Engineer: The surface this nanobody covers combines a proline-rich loop, a run of strands and a short helical stretch. It belongs to a Brevibacillus transporter, possibly just one domain of it.

The target is: MAYNFPPGPPGGGNFPGPPPGPPPSTIPFRGFQQQRFSSFRPCLFRNTFVWLRNGNQFWFYPVFVVPGGASGYRWTGNRWRFYALEIRRVEHFACF

The starting binder is: QVQLVESGGGLVQAGGSLRLSCAASGITFSDYITAWYRQDPGKQRALVARILFGDYADYDDSVKGRFTISRDNAKNTVHLQMNSLKPEDTAVYYCNAYDQDAERHYWGQGTQVTVSS

Co-folded model of the target and the binder:
């Protein structure tokens, strides 16, 4: 109850780390980009901007990809933290 | 109001099986990272198994091949099938739902599992 910390990587150690620095400072203009991928696999180890169906948007860095989604890191504005992202929650994404 | 309620714990002989269940109200499990944690006497809670997305799950090394986490979205329940139980599996087991966007955990009350040798 008193604990409010995110889940860490499974098993404690072999999961790849986040990028050493922040994502690009420029947020992509969604109007020129089209969804070109049905999975995060082309974006593995790349800065990826994500637009969720619920309206949230953020930089994501996938380090583990399966057909249904990816896990990796989400930029909070000042650090990367572990994040697991199911593809069905995503309206659009683009990697760079 | 969010409520998670565990059931299915109890006393079992080593080598036996138990199935833990967790029912949620106030949230939909499929929107969360769902997990089972355990707490040994005098220790902090430790992750046992979790569903990250869809049916993709990961496990603590000590339970791989013996425990299976699953989610039933129609019933809004999460389960932990515990096979080949060992005395070292004795602990209080907690259901957990984690909102990654709010960075907030919801916890059940816990259910005791006791494995006798």
């Amino acid at each position: 109850m008193a604990y409010n910390f995110p889940p860490g990587p499974p098993g404690g150690g072999n999961f790849p780390g986040p990028p050493p620095g922040p994502p690009p400072s420029t947020i992509p203009f969604r109007g020129f980009q089209q969804q070109r991928f049905s999975s995060f696999r082309p974006c593995l180890f790349r800065n990826t901007f994500v637009w969720l169906r619920n309206g949230n948007q953020f930089w994501f860095y996938p380090v583990f990809v399966v057909p249904g989604g990816a896990s990796g890191y989400r930029w909070t504005g000042n650090r990367w933290r572990f994040y697991a992202l199911e593809i069905r929650r995503v309206e659009h994404f683009a990697c760079f | 109001q969010v409520q998670l309620v565990e059931s299915g714990g109890g006393l079992v002989q080593a080598g036996g099986s138990l199935r833990l269940s967790c029912a949620a109200s106030g949230i939909t499990f499929s929107d969360y990272i769902t997990a089972w944690y355990r707490q040994d006497p005098g220790k902090q809670r430790a992750l046992v198994a979790r569903i990250l997305f869809g049916d993709y799950a990961d496990y603590d090394d000590s339970v791989k091949g013996r425990f299976t986490i699953s989610r039933d979205n129609a019933k809004n329940t999460v389960h932990l099938q515990m096979n080949s139980l060992k005395p070292e599996d004795t602990a209080v087991y907690y259901c957990n739902a984690y909102d990654q966007d709010a960075e907030r955990h919801y916890w059940g009350q816990g259910t005791q599992v006791t494995v006798s040798s």

Analyst: Every structure and binding outcome here is a model's prediction, and none comes from an experiment. Residues are numbered sequentially along each chain, without an antibody numbering scheme. Each round edits the parent, the best binder so far.

Engineer: We begin in the binder's CDR3, with Y to D at position 98 and D to V at position 101. Y98 rests on target P7, while D101 forms salt bridges with target R74 and R89 and hydrogen-bonds to Y83. What happens?

Analyst: Computed binding goes down sharply, and the model cannot place the binder reliably. Losing a ring against proline and an acid between arginines could each be costly, but the pairing hides which matters more.

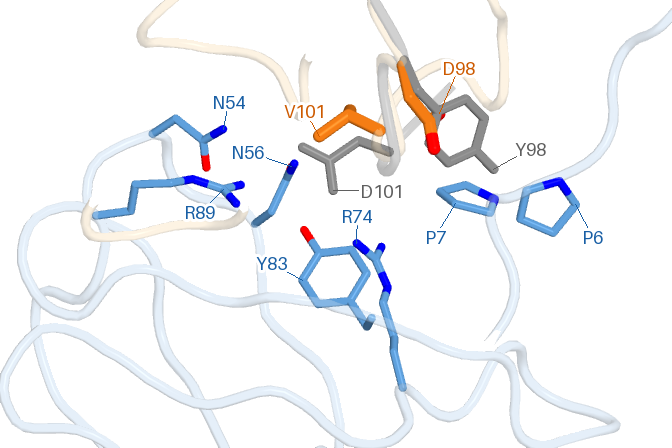
Edits at binder positions 98 and 101, overlaid on the parent's pose near target P7, R74, Y83 and R89, with old side chains gray, new ones orange and target residues blue. Each close-up shows one of several predicted models, with close polar atoms joined by dashes; the description keeps to bonds found in a majority of the models.

Engineer: What about A to T at position 102 and H to N at position 105? A102 has no stable contact. H105 lies against target N4 and F5, hydrogen-bonding to the F5 backbone.

Analyst: The pair is predicted to be harmless, though the parent stays. T102 finds no steady partner and N105 keeps only target N4, suggesting that the contact with F5 is dispensable.

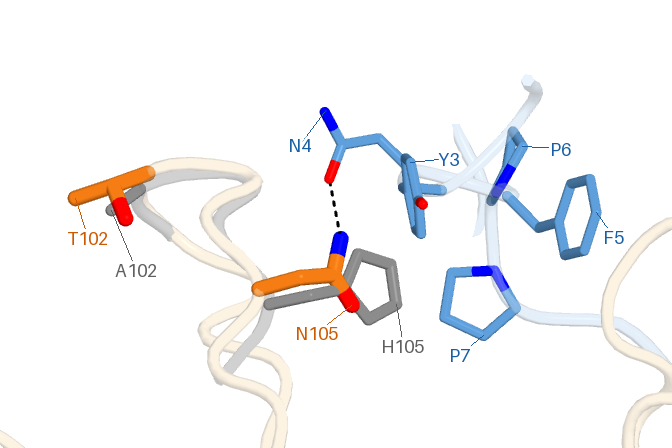
Threonine 102 and asparagine 105 enter the binder near target N4 and F5.

Engineer: In CDR2, take F to D at position 53 and Y to W at position 56. F53 sits among target V66, G69, A70, A84 and E86, and Y56 covers target F64 and V66.

Analyst: That variant comes out far behind in the prediction, with no dependable pose. Aspartate probably suits neither the largely nonpolar patch nor the negative charge of target E86, although the bulkier tryptophan may contribute.

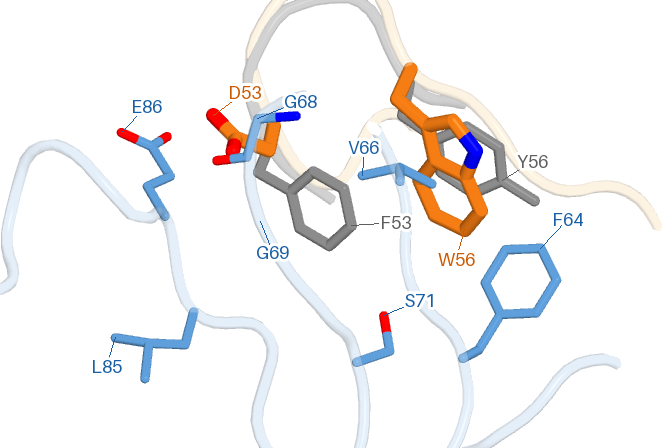
The binder's new D53 and W56 appear with target F64, V66 and E86.

Engineer: Next come R to Y at position 50 and F to M at position 53. R50 hydrogen-bonds to the backbone of target G8, and F53 fills that same patch.

Analyst: By the model, this is less likely to bind. Y50 only grazes target G8 through P10, and M53 retains just target A84 and E86. Binder L52 loses target A84, while binder Q44 gains target Y3. The missing hydrogen bond and thinner packing are both plausible costs.

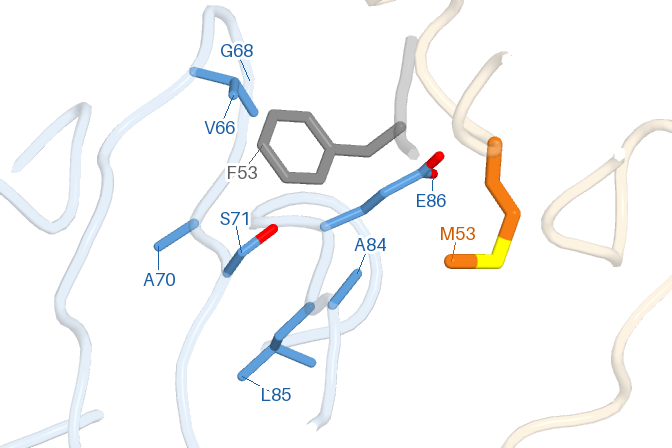
F to M at position 53, beside target V66, A70, A84 and E86.

Engineer: And R to F at position 50 with Q to L at position 100? R50 has its bond to target G8. Q100 lies against target Y83 and A84, hydrogen-bonds to the A84 backbone, and makes a backbone hydrogen bond with R81.

Analyst: The edits are predicted to be very damaging, and no convincing pose emerges. Neither new side chain can form ordinary hydrogen bonds, which may leave exposed target backbone without partners.

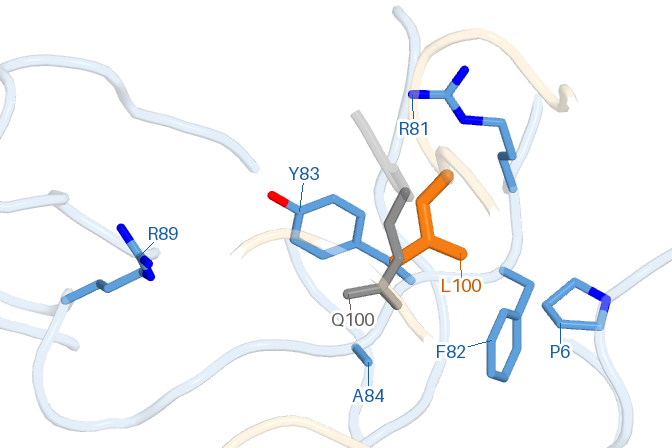
Q to L at position 100, near target R81, Y83 and A84.

Engineer: How do D to E at position 58 and Y to K at position 98 fare? D58 touches target P10, and Y98 touches target P7.

Analyst: Computed binding goes down. The pose shifts, E58 merely brushes target G8 and P9, and K98 has no lasting contact. Binder G54 loses its backbone bond with target E86, and binder H105 its packing against target F5. Lysine probably makes a poor substitute for a flat ring against proline, though the longer acid may also matter.

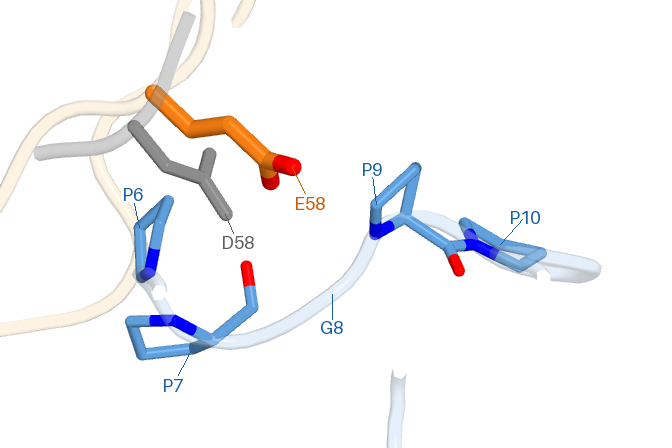
D to E at position 58, alongside target G8, P9 and P10.

Engineer: Consider Y to M at position 56 and R to N at position 104. Y56 leans on target F64 and V66, while R104 has no regular partner.

Analyst: These are predicted to be tolerated, without displacing the parent. M56 covers the same residues and N104 stays free, although binder G54 loses its bond with target E86. A flexible nonpolar chain can apparently do the ring's packing job here.

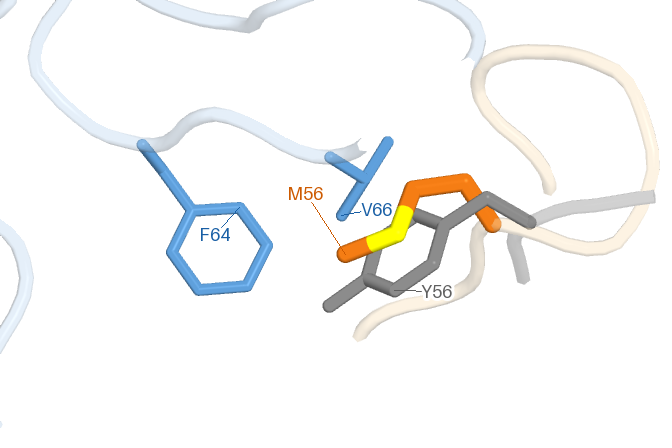
Y to M at position 56, with target F64 and V66.

Engineer: What of S to N at position 30 and G to Y at position 54? The old residues make backbone hydrogen bonds with target R88 and E86, respectively.

Analyst: The prediction comes out about level, so the parent is kept. N30 retains the backbone bond and adds a hydrogen bond to target R88. Y54 only skims target E86 and R88, and binder H105 stops packing against target F5. Gains and losses may cancel.

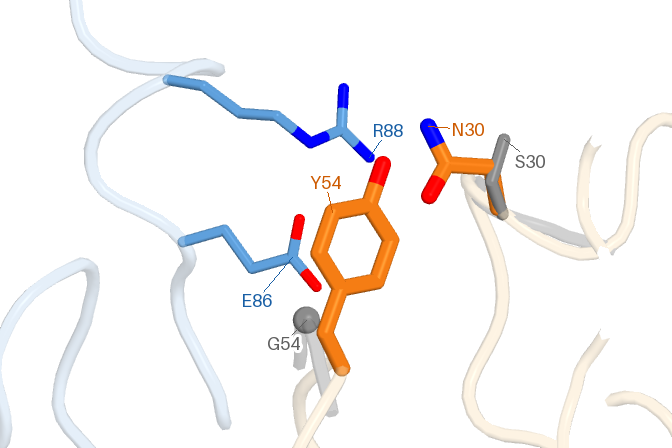
The binder's new N30 and Y54 appear with target E86 and R88.

Engineer: Now L to I at position 52 and E to V at position 103. L52 contacts target F82 and A84. E103 forms salt bridges with target R79 and R81 and lies along R81.

Analyst: Computed binding goes up, and both edits enter the parent. I52 makes only light contact with target F82 and A84, while V103 settles on target P6. Binder R45 reaches target Y3, binder R50 bonds to the target P9 backbone, and binder Y56 bonds to target S71. The binder's G54 bond and H105 packing against target F5 disappear. Closer engagement of the proline-rich loop may outweigh the lost salt bridges, but neither edit can be credited alone.

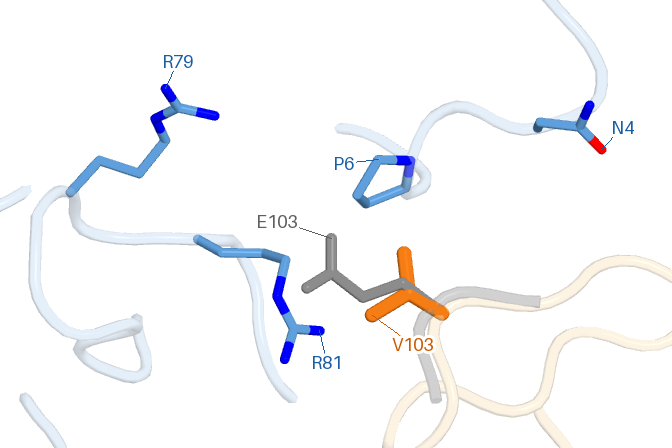
E to V at position 103, among target P6, R79 and R81.

Engineer: From that parent, what about Q to E at position 100 and V to E at position 103? Q100 engages target R81, Y83 and A84, and V103 sits on target P6.

Analyst: The model finds this much less likely to bind and gives no reliable placement. Since the starting binder accommodates E103, suspicion falls on E100, whose side chain cannot donate a hydrogen bond as glutamine's does. The combined negative charge could also be responsible.

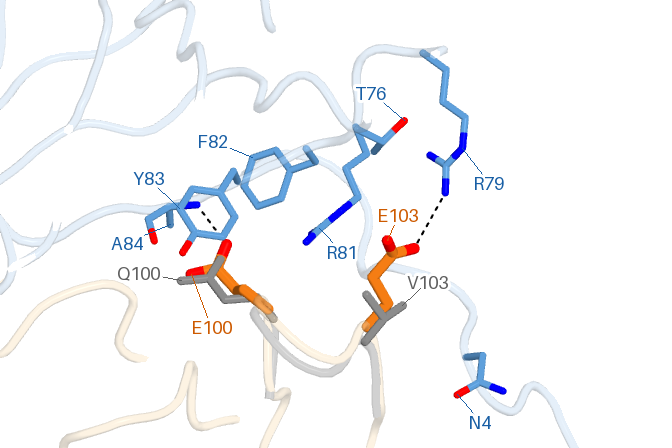
Glutamates replace binder residues 100 and 103 near target R79, R81 and A84.

Engineer: Then there are A to T at position 57 and Y to F at position 98. A57 has no steady contact, and Y98 now lies against target P6 and P7.

Analyst: Together they are predicted to be helpful, and both are carried forward. F98 keeps the prolines, so the hydroxyl seems unnecessary, and T57 stays off the target. Binder S30 picks up a backbone bond with target R88, binder D31 a salt bridge with that arginine, and binder R45 contact with target M1. The local contacts do not explain these distant gains.

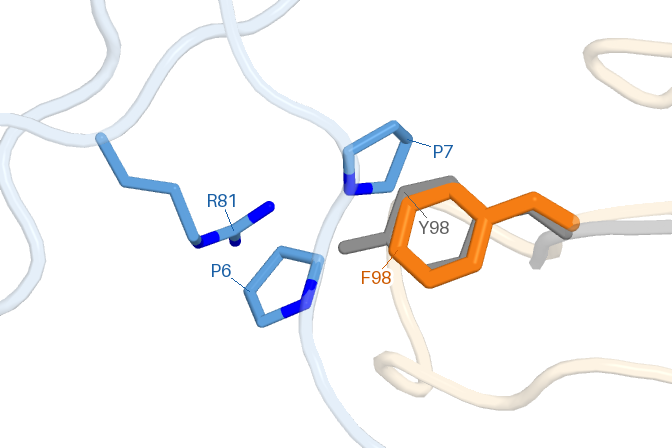
Y to F at position 98, beside target P6, P7 and R81.

Engineer: What follows from D to K at position 58 and D to M at position 101? D58 touches target P10 and bonds to the G11 backbone. D101 engages target R74, R89 and Y83.

Analyst: Computed binding goes far down, leaving the pose uncertain. Methionine cannot pair with the arginines, just as valine cannot in the first round, though the charge reversal at 58 may share the blame.

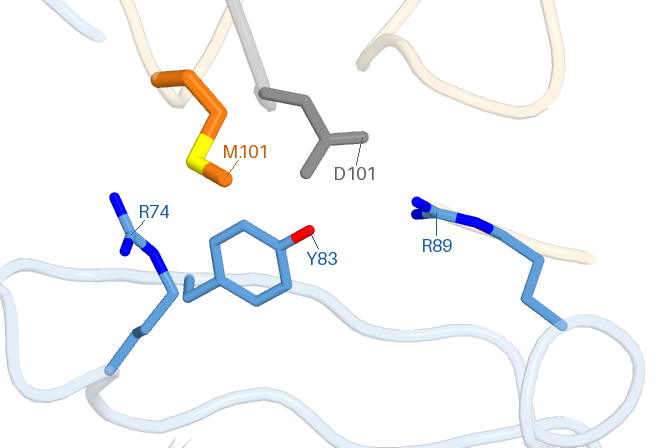
D to M at position 101, with target R74, Y83 and R89.

Engineer: Take F to L at position 98 and V to H at position 103. Both old residues touch target P6, and F98 also covers target P7.

Analyst: This falls well behind the parent in the prediction. L98 has no stable contact, and H103 turns to target R81, packing and hydrogen-bonding there. The pose moves, breaking binder R50's bonds to target G8 and P9 and binder S30's to target R88. Contact with R81 apparently cannot replace a hold on the loop.

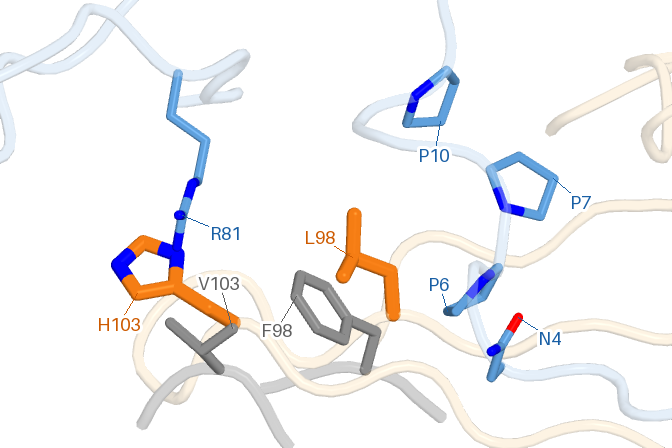
Leucine 98 and histidine 103 enter the binder near target P6, P7 and R81.

Engineer: And I to F at position 33 with R to L at position 50? I33 has no consistent partner, while R50 bonds to the backbone of target G8 and P9.

Analyst: The combination is predicted to be very harmful, with no trustworthy pose. Leucine cannot supply those bonds, and a ring at 33 might crowd the interface.

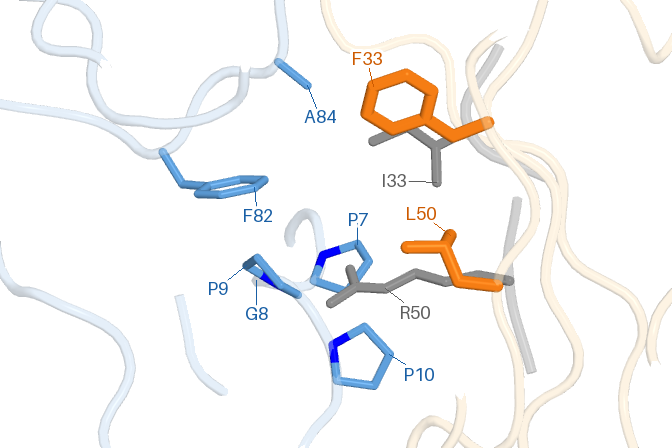
The binder's new F33 and L50 appear with target G8, P9 and F82.

Engineer: How about R to Y at position 50 with Q to S at position 100? R50 holds target G8 and P9, and Q100 meets target R81, Y83 and A84.

Analyst: Computed binding drops steeply. Y50 scarcely reaches target P9 and P10, while S100 keeps only target Y83 and the A84 backbone bond. Binder F53 and V103 gain target L85 and R81, respectively, but binder S30, R45 and Y56 lose interactions. The extra packing seems not to compensate for the lost hydrogen bonds.

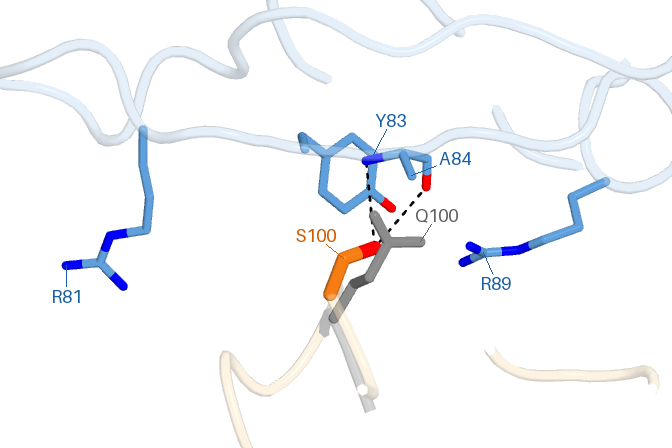
Q to S at position 100, near target R81, Y83 and A84.

Engineer: Next are D to L at position 31 and F to R at position 53. D31 pairs with target R88, and F53 occupies the patch around target V66, A70 and A84.

Analyst: By the model, the variant is far less likely to bind, and its placement is unresolved. Removing a salt bridge and pushing a charge into a mostly nonpolar site could both contribute.

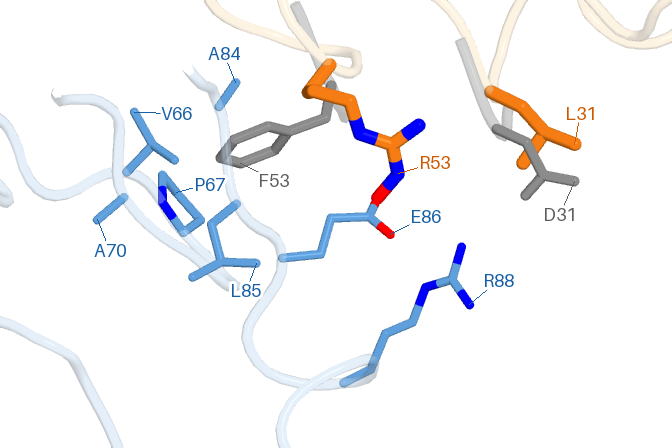
Leucine 31 and arginine 53 enter the binder near target V66, A84 and R88.

Engineer: What about I to L at position 33 and Y to R at position 56? I33 lacks steady contact. Y56 touches target P10, F64, V66 and S71, hydrogen-bonding to the serine.

Analyst: They are predicted to be strongly damaging. L33 grazes target P7, F82 and A84, and R56 keeps only target F64. Binder S30, R45 and D101 also lose interactions. Given the earlier tolerance of methionine at 56, charge is a likelier problem than the missing ring, though L33 may contribute.

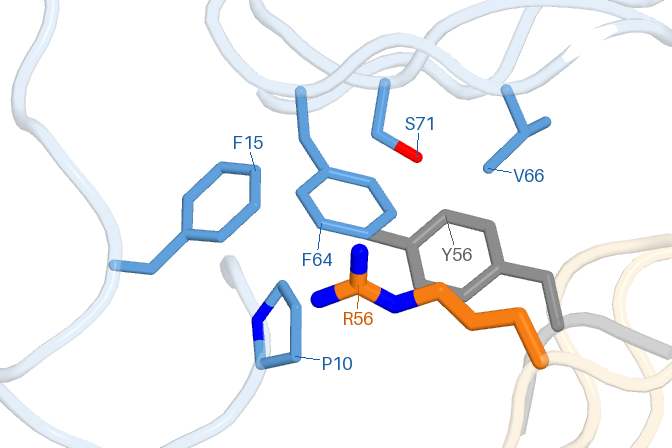
Y to R at position 56, among target P10, F64, V66 and S71.

Engineer: And S to G at position 30 with F to A at position 98? S30 has a backbone bond with target R88, and F98 covers target P6 and P7.

Analyst: The pair comes out far behind in the prediction, without a settled pose. Alanine is probably too small to cover the prolines, and glycine may loosen CDR1.

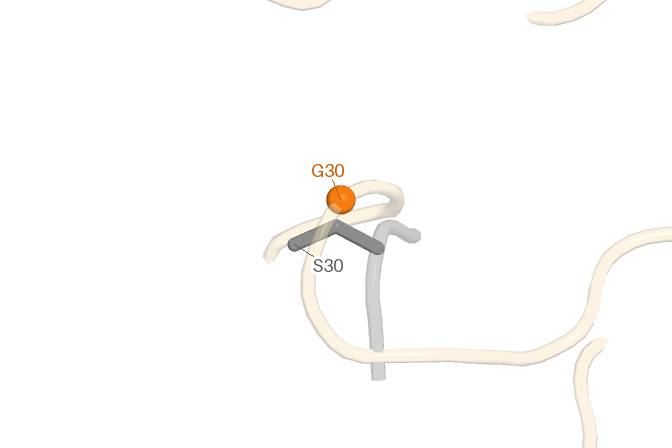
S to G at position 30 of the binder.

Engineer: Which design is best overall, and what does this target want?

Analyst: The best carries L to I at position 52, A to T at position 57, Y to F at position 98 and E to V at position 103. Its computed binding is far above the start's, and its interface is confidently modelled.

Its sequence is: QVQLVESGGGLVQAGGSLRLSCAASGITFSDYITAWYRQDPGKQRALVARIIFGDYTDYDDSVKGRFTISRDNAKNTVHLQMNSLKPEDTAVYYCNAFDQDAVRHYWGQGTQVTVSS

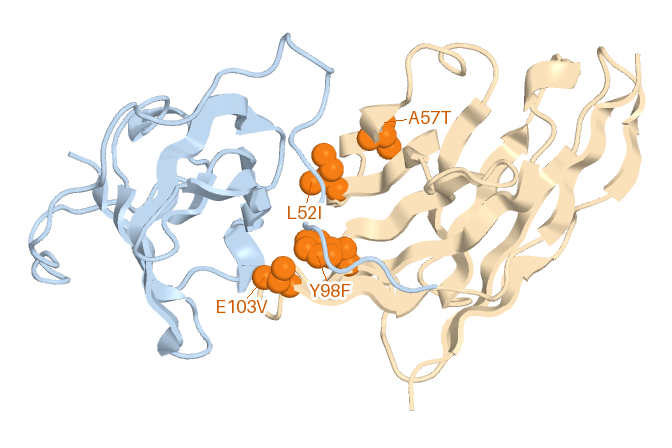
The whole complex, with the target pale blue, the binder pale orange and side chains changed from the start as orange spheres.

Analyst: Because the edits come in pairs, individual preferences are inferences. Along the target's proline-rich loop, the predictions favor a binder with an aromatic ring at 98, arginine at 50 to bond with the backbone, and valine at 103, here accompanied by isoleucine at 52. Over the strands, they favor phenylalanine at 53, an uncharged packing residue such as tyrosine or methionine at 56, and glutamine at 100. Aspartates at 101 and 31 complement the target's arginines, and another at 58 meets the loop.

Binder positions 102, 104 and 105 appear more forgiving. The predictions argue against removing the ring at 98, putting charge at 53 or 56, and trading the polar interactions of R50, Q100 or D101 for nonpolar bulk.